Q: The target is a VRR-NUC domain-containing protein, with this sequence: MEKDIERWLGNQLKKLGCIYMKFVSPGNDGVPDRIIVLPGGGVLFVELKDTTGKLMANQRVQISRLRKQGALVFVVTGMSDAKLFVEDMERAIHGLSSTRVPKHCNTTNH

The starting minibinder is: SYAPVPFAIGRLYSVAKTHLSPEEAERAKEKLLEIFRRGAEEGKTNEEIIKELVKFVKEATGVPARELFMLVRRYLEAVGLDGSFLRKYEKQ

Computed backbone of the complex, before any changes:
């Protein structure tokens, strides 16, 4: 179940042009499972959970430490959450492409 | 346009999932969406809506508002949106 969601999520993010990699930090048990790099260079961490969504204590500690530094850590719980996350990424990536041309008066010009 | 608000909700919902049970987190998502819907119907600004979203998540999770505002701002900027209007709340 979690493996199926992870595979689907990774495939979708790669189709959007993201880098999607396993994240491992020896000696820092509980760090998020995955790192994502957006086409614009933004870096996100993802902790993927099945439908129960249970985080272990060491995961909560590491997520909190990362967030206090301003790092972007997402907890994605189940397929429905994964779909919503992909929708947000799709919107973000399309917005990155469309915002490079300054428009003051709502005139479209490429 | 309300483009920043869905991203703020996604950011804050993920915080809620870290601190709340699955059932409580689902209720939190519904509340965040309701705050957005009502705010949009009432003509509230992005800033006003995001302040309400942050207030709710602070109350539900205990995470300080300044941290929640910082996380929202950083996410908006990571996705190419202006988040600078939130910086003033990060010092409180």

A: Every structure and effect described here comes from computational prediction, and none is measured.

Q: What does K17R+M70Y+Y75E do to the starting design?

A: Predicted affinity decreases sharply, so the starting design remains the template, the best design so far. There, binder Lys17 in helix 1 forms a salt bridge with target Asp81. In helix 4, Met70 rests on target Gly70, and Tyr75 lies against target Leu44, Leu72, Phe74 and Met89. A charged glutamate probably suits that hydrophobic patch poorly, but the mutant has no reliable pose, and no single mutation can be blamed.

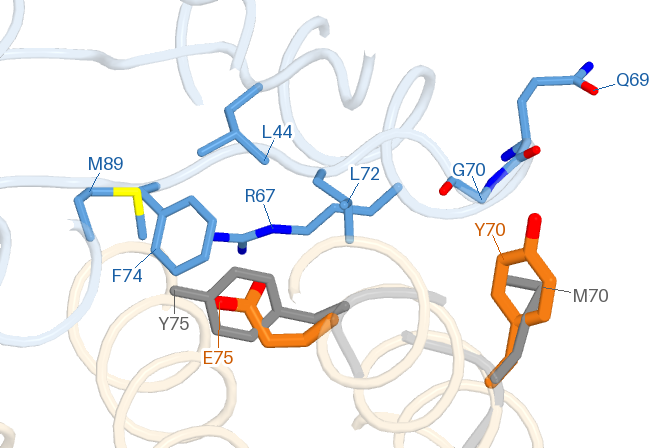
Y75E and M70Y are overlaid on the template's pose, with old side chains gray, new ones orange and target residues, including Gly70, Leu72 and Phe74, blue. Throughout, dashed lines are the polar contacts of just the one model drawn; only those that persist from model to model count as bonds in the text.

Q: How about F7E+R11E+V15S, all in helix 1?

A: This mutant is predicted to destabilize the complex greatly, and its placement is uncertain. In the template, Phe7 leans on target Arg91 and Ala92, Arg11 on target Phe74, and Val15 on target Arg67. Each replacement offers less nonpolar surface, which may explain the combined loss.

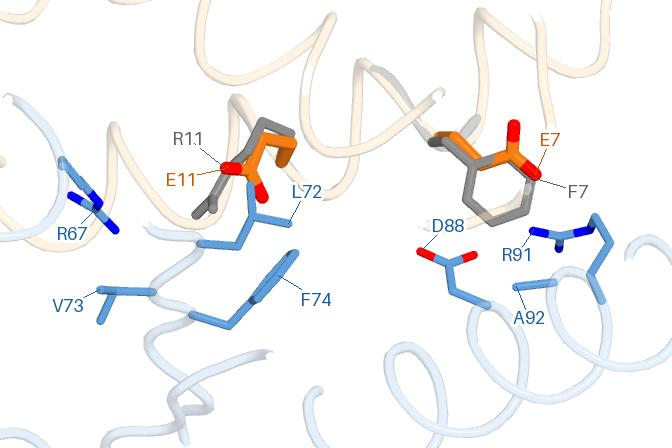
F7E and R11E are overlaid on the template's pose near target Arg67, Phe74, Arg91 and Ala92.

Q: And F7Y+L71F+A78G?

A: Predicted affinity falls steeply, and no dependable pose emerges. The binder's ring beside target Arg91 and Ala92 gains a hydroxyl, while binder Leu71, which meets target Arg67 and Gly70, becomes bulkier. Binder Ala78 makes little contact, but glycine could loosen helix 4. Any of these might contribute.

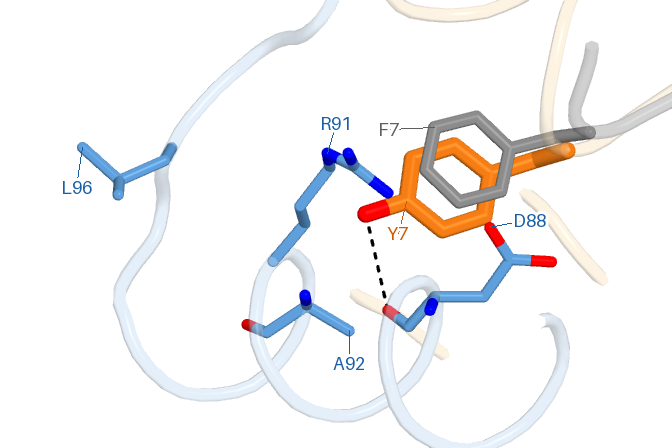
F7Y is shown with target Asp88, Arg91, Ala92 and Leu96.

Q: What happens with S14F+Y75M+V79L?

A: The prediction is a strongly destabilized complex. In the template's helix 1, Ser14 hydrogen-bonds to target Arg67 and the backbone of target Val75. Phenylalanine lacks the hydroxyl and needs much more room. The binder also loses its Tyr75 ring and enlarges Val79 beside target Ala92. Without a trustworthy pose, crowding at position 14 is only one possible cause.

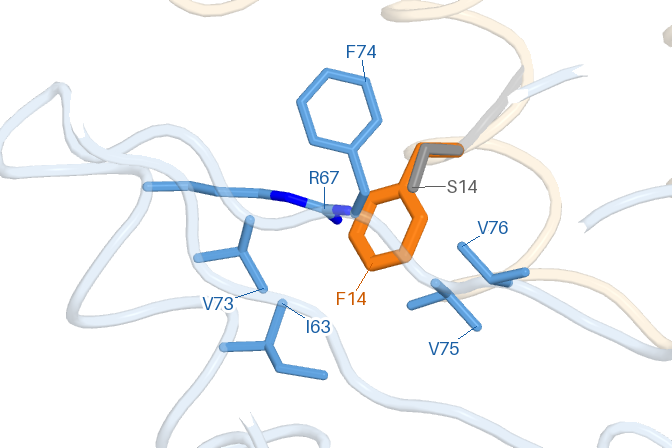
S14F is overlaid on the template's pose among target Arg67, Val73, Phe74 and Val75.

Q: What does F7P do alone?

A: It causes a large decrease in predicted affinity. Binder Phe7 covers target Arg91 and Ala92, whereas proline only grazes Ala92. A new contact between binder Ala40 and target Val101 does not compensate. The missing ring is a likely cause, and proline may also disturb helix 1.

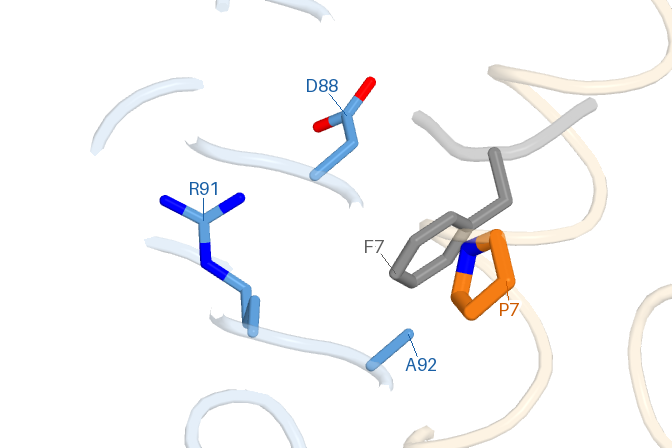
F7P appears beside target Asp88, Arg91 and Ala92.

Q: How does F7L+Y13N+M70E fare?

A: It is predicted to destabilize the complex severely. Binder Leu7 meets target Asp88 instead of Arg91 and Ala92, binder Glu70 loses hold of target Gly70, and binder position 13 stays marginal. Binder Lys29 gains a salt bridge to target Asp81, but the binder's Lys17, Leu71 and Tyr75 lose contacts. The disturbance thus seems to spread along both contacting helices.

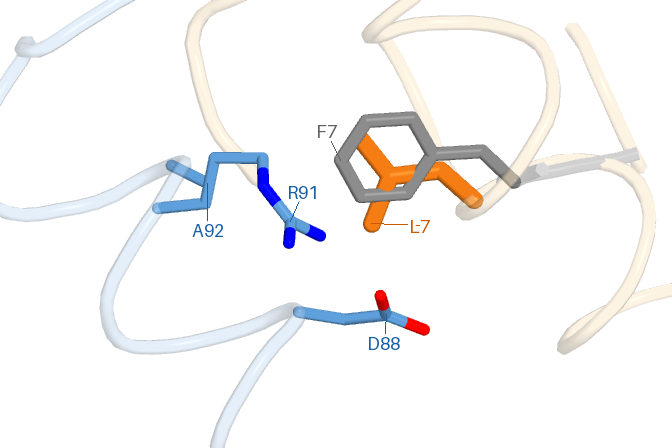
F7L is drawn with target Asp88, Arg91 and Ala92.

Q: What about V15D+E67Y+G80V?

A: Predicted affinity drops far below the template's, with no clear binding pose. In the template, Val15 touches target Arg67, Glu67 in helix 4 touches target Lys68, and the loop residue Gly80 skims target Leu96 and Thr99. Aspartate is a poor helix former, and valine restricts a loop more than glycine does, but the contacts do not identify the cause.

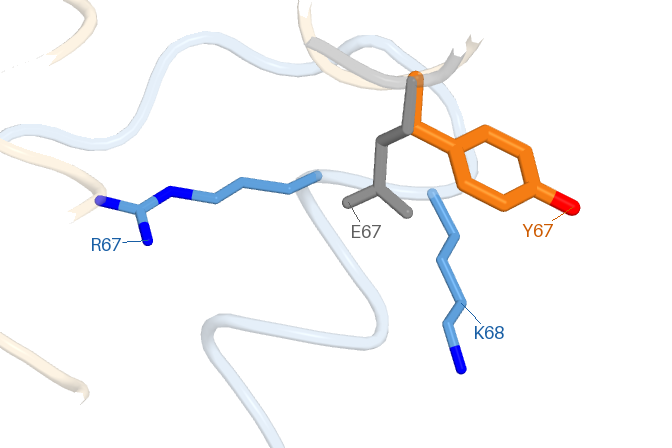
E67Y is overlaid on the template's pose next to target Arg67 and Lys68.

Q: What is the effect of T18E in helix 1?

A: This one mutation greatly decreases predicted affinity. Binder Thr18 sits against target Leu55 and hydrogen-bonds to target Arg67. Glutamate could in principle pair with that arginine, yet the mutant cannot be placed reliably. The site probably prefers threonine's compact combination of methyl and hydroxyl to a longer, charged chain.

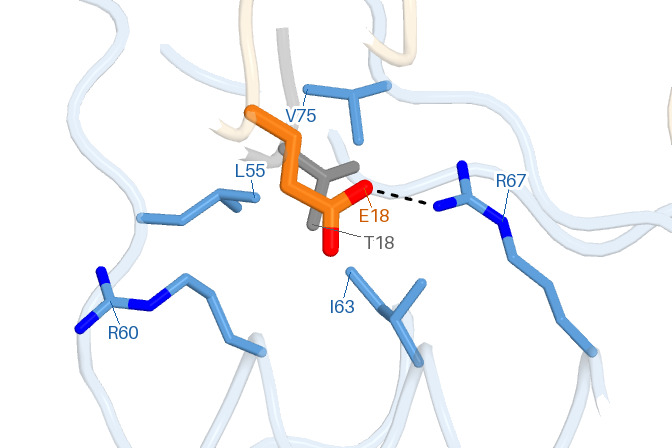
T18E is shown among target Leu55, Arg60, Ile63 and Arg67.

Q: And A78W in helix 4?

A: A large destabilization is predicted, leaving the pose unresolved. Binder Ala78 only brushes target Leu38 and Leu72, which might suggest space to fill. Light contact need not mean a cavity, however, and tryptophan is probably too big here.

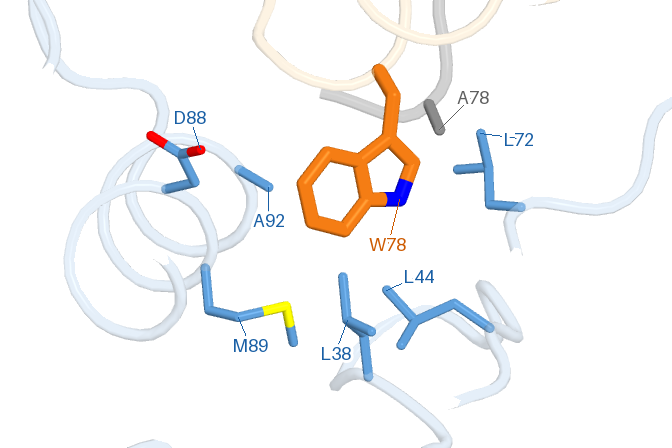
A78W is shown near target Leu38, Leu44, Leu72 and Met89.

Q: What comes of P6R+L33K+V79I?

A: Predicted affinity increases, and this mutant becomes the template. Binder Pro6 in helix 1 lightly touches target Asp88 and Arg91, while its replacement has no lasting contact. Binder position 33 in helix 2 has none before or after. Binder Ile79 rests on target Ala92 as valine does, with one more carbon. Snugger packing or effects on the binder's own fold are possible, but the contacts do not explain the gain or single out a mutation.

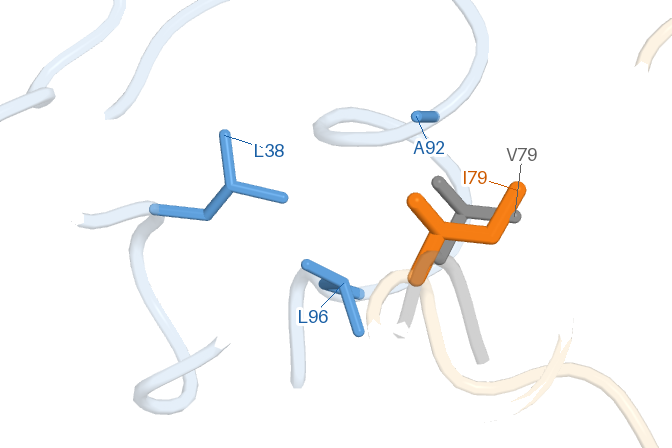
V79I is drawn with target Leu38, Ala92 and Leu96.

Q: What does R11L do to this template?

A: It is predicted to stabilize the complex greatly and is carried forward into the template. Binder Arg11 hydrogen-bonds to the backbone of target Val73 and lies on target Phe74, but holds a positive charge close to target Arg67. Leucine keeps the Phe74 contact without the charge. Binder Ser14 now bonds to the Val73 backbone, while binder Lys17 and Thr18 pick up packing against target Val75 and Arg60, respectively. Relief of repulsion plausibly lets helix 1 settle more closely.

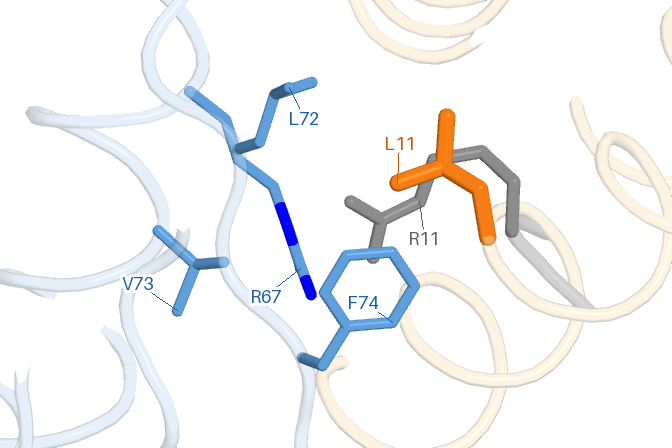
R11L appears with target Arg67, Leu72, Val73 and Phe74.

Q: How does S1F+S14Y+V15Y compare?

A: Its predicted affinity is much lower. Binder Tyr14 reaches target Asp81 and Phe85, giving up serine's hydrogen bonds to target Arg67, Val73 and Val75. Binder Tyr15 adds bonds to the target backbone at Ala71 and Val73, and binder position 1 stays out of the interface. Meanwhile, binder Lys17 loses its grip on target Val75, and binder Phe7 loses the template's contact with target Asp88. The two tyrosines may be pushing helix 1 out of place.

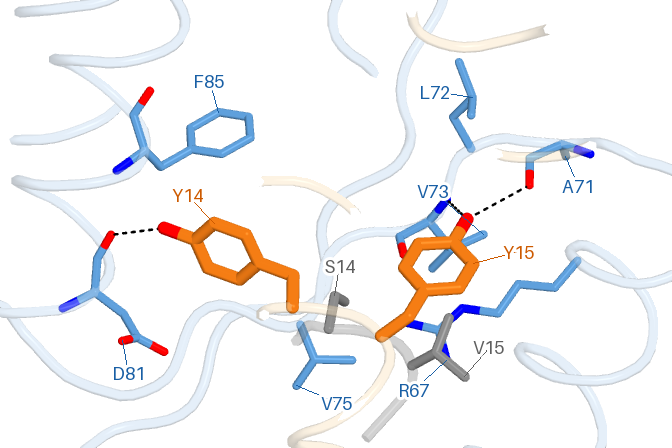
S14Y and V15Y are shown with target Arg67, Ala71, Val73, Asp81 and Phe85.

Q: What about K29V+E67K+L71E?

A: Predicted affinity decreases. Binder Glu71 forms a salt bridge with target Arg67 but lacks leucine's contact with target Gly70. Binder Lys67 hardly reaches target Lys68, perhaps because their charges repel. In helix 2, binder position 29 loses a faint contact with target Leu84, and binder Thr18 also parts from target Arg60. The new salt bridge apparently cannot offset these changes.

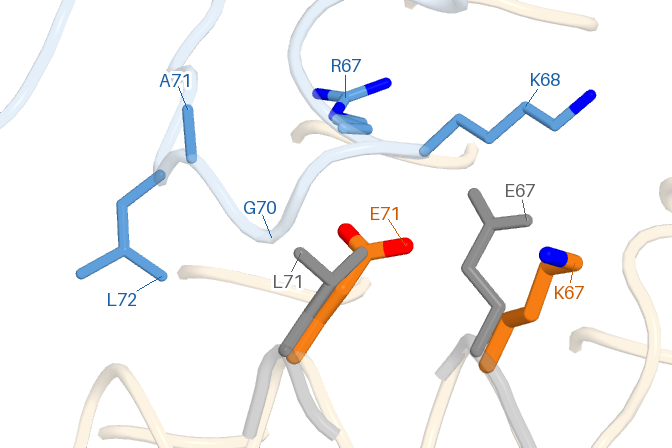
L71E and E67K are drawn beside target Arg67, Lys68 and Gly70.

Q: And S14Y by itself?

A: It is predicted to destabilize the complex strongly. Binder Tyr14 presses against target Phe74, Val75 and Phe85, but serine's hydrogen bonds to the target strand disappear. Binder Phe7, Lys17 and Thr18 also lose packing against target Asp88, Val75 and Leu55, respectively. This mutation alone therefore suffices for a large loss, probably because the ring wedges the surfaces apart.

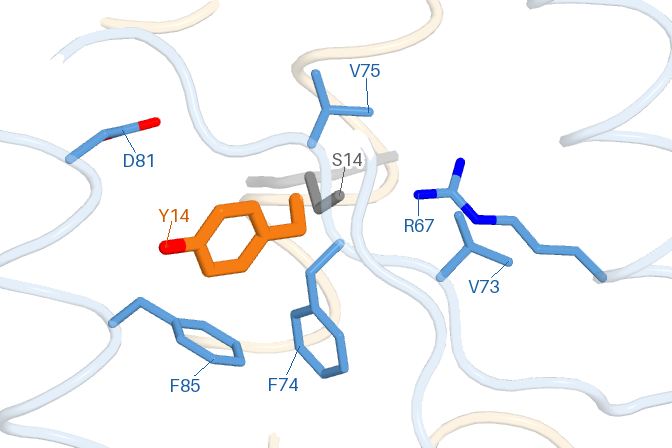
S14Y is shown among target Arg67, Phe74, Val75 and Phe85.

Q: What does L11F change?

A: Predicted affinity stays about the same, so the template keeps Leu11. Either side chain lies on target Phe74, although with phenylalanine, binder Ser14 loses its bond to target Val73 and binder Val15 its contact with target Arg67. The position seems to accept uncharged, hydrophobic residues of different sizes.

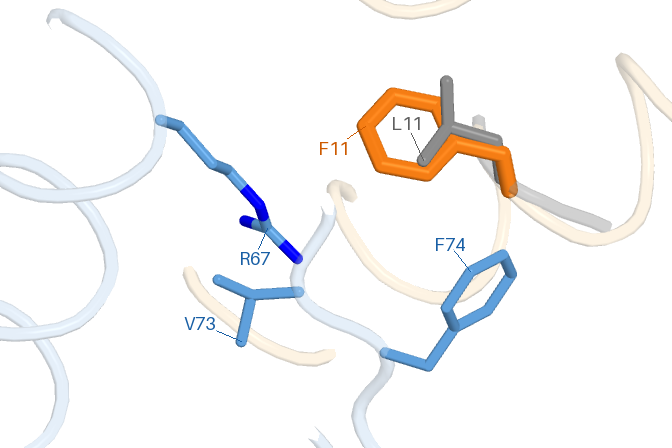
L11F appears next to target Arg67, Val73 and Phe74.

Q: How about E67Q?

A: The predicted stability of the complex is essentially unchanged, and the template retains Glu67. Glutamine rests against target Lys68 just as glutamate does, suggesting that a negative charge at this binder position contributes little.

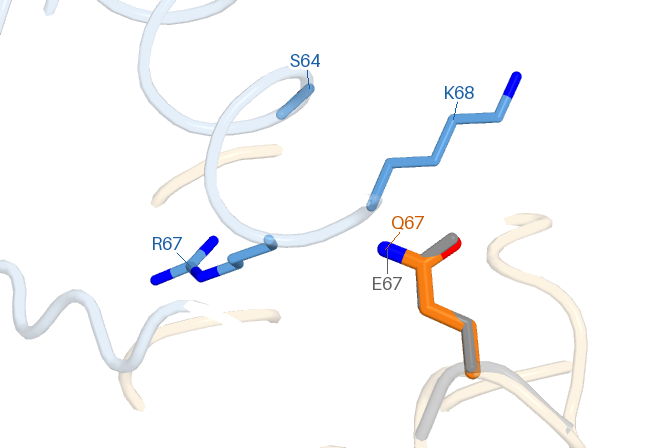
E67Q is drawn with target Ser64, Arg67 and Lys68.

Q: What happens with S14R?

A: The mutation decreases predicted affinity. Binder Arg14 gains a salt bridge to target Asp81 and contact with target Phe85, but forfeits the backbone bonds to target Val73 and Val75. Binder Lys17 loses packing with target Val75 while gaining a bond to target Thr77, and binder Thr18 leaves target Arg60 and Ile63. Bulk again seems costly, though arginine's flexibility and salt bridge may make it less harmful than tyrosine.

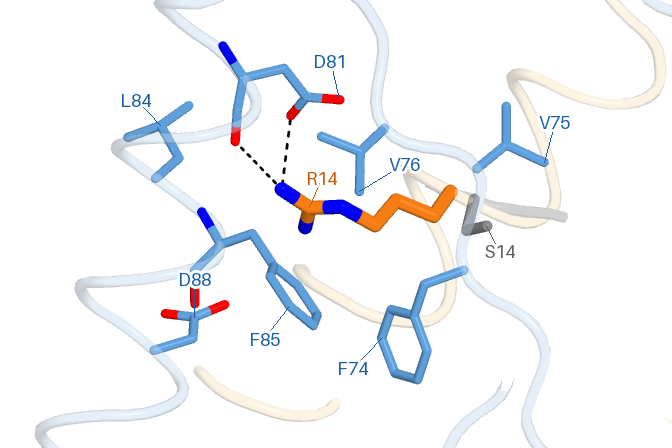
S14R is shown with target Phe74, Val75, Asp81 and Phe85.

Q: And K17W+K33N+R74L?

A: This combination is predicted to destabilize the complex. Binder Trp17 lies against target Val75 and Thr77 but loses lysine's salt bridge to target Asp81 and its bond to the Val75 backbone. In helix 4, binder Leu74 still touches target Gly70, without arginine's hydrogen bond to that backbone. Binder position 33 stays out of contact. The lost polar interactions are a plausible cause, though their shares cannot be separated.

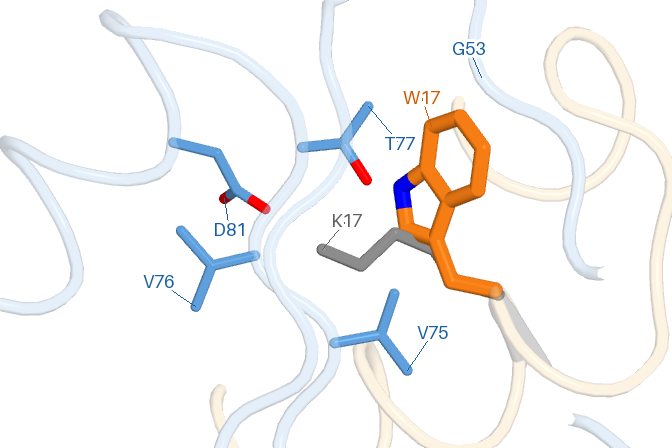
K17W is drawn near target Val75, Thr77 and Asp81.

Q: Which design is best overall?

A: It is the template carrying P6R+R11L+L33K+V79I, whose predicted affinity is far above the starting design's and whose interface is modelled with confidence.

Its sequence is: SYAPVRFAIGLLYSVAKTHLSPEEAERAKEKLKEIFRRGAEEGKTNEEIIKELVKFVKEATGVPARELFMLVRRYLEAIGLDGSFLRKYEKQ

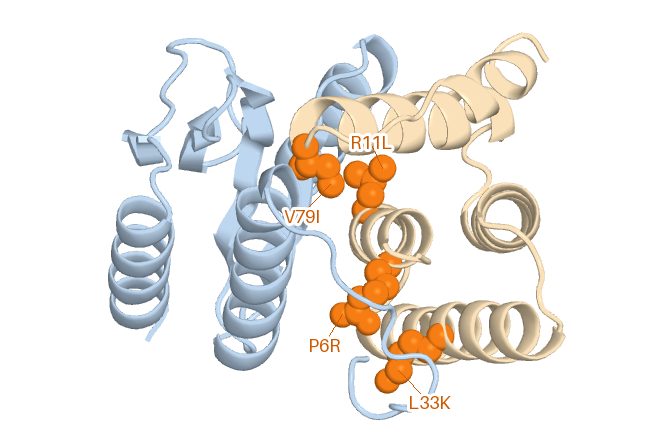
The whole final complex shows the target in pale blue and the binder in pale orange, with the side chains of P6R+R11L+L33K+V79I as orange spheres.

Q: What does this target want from a binder?

A: The predictions favor two helices covering the target's strand from Leu72 to Val75 and the nearby Arg67. On binder helix 1, the clearest preferences are an uncharged hydrophobic residue at 11 against target Phe74, a small serine at 14 that bonds to the strand's backbone, and threonine at 18 between target Leu55 and Arg67. They also favor keeping binder Phe7 against target Arg91 and Ala92.

Support for the rest comes from contacts and combined mutations, so it is weaker. It points to binder Val15 beside target Arg67 and binder Lys17 paired with target Asp81. On helix 4, it points to Tyr75 on the hydrophobic patch, Arg74 bonded to target Gly70, and nonpolar residues at 70, 71 and 79. Binder position 67 accepts glutamate or glutamine alike.

The predictions disfavor a positive charge at binder position 11, bulk at 14 or 78, proline at 7 and glutamate at 18. They also warn against adding a salt bridge or a ring at the expense of existing packing and hydrogen bonds to the target's backbone.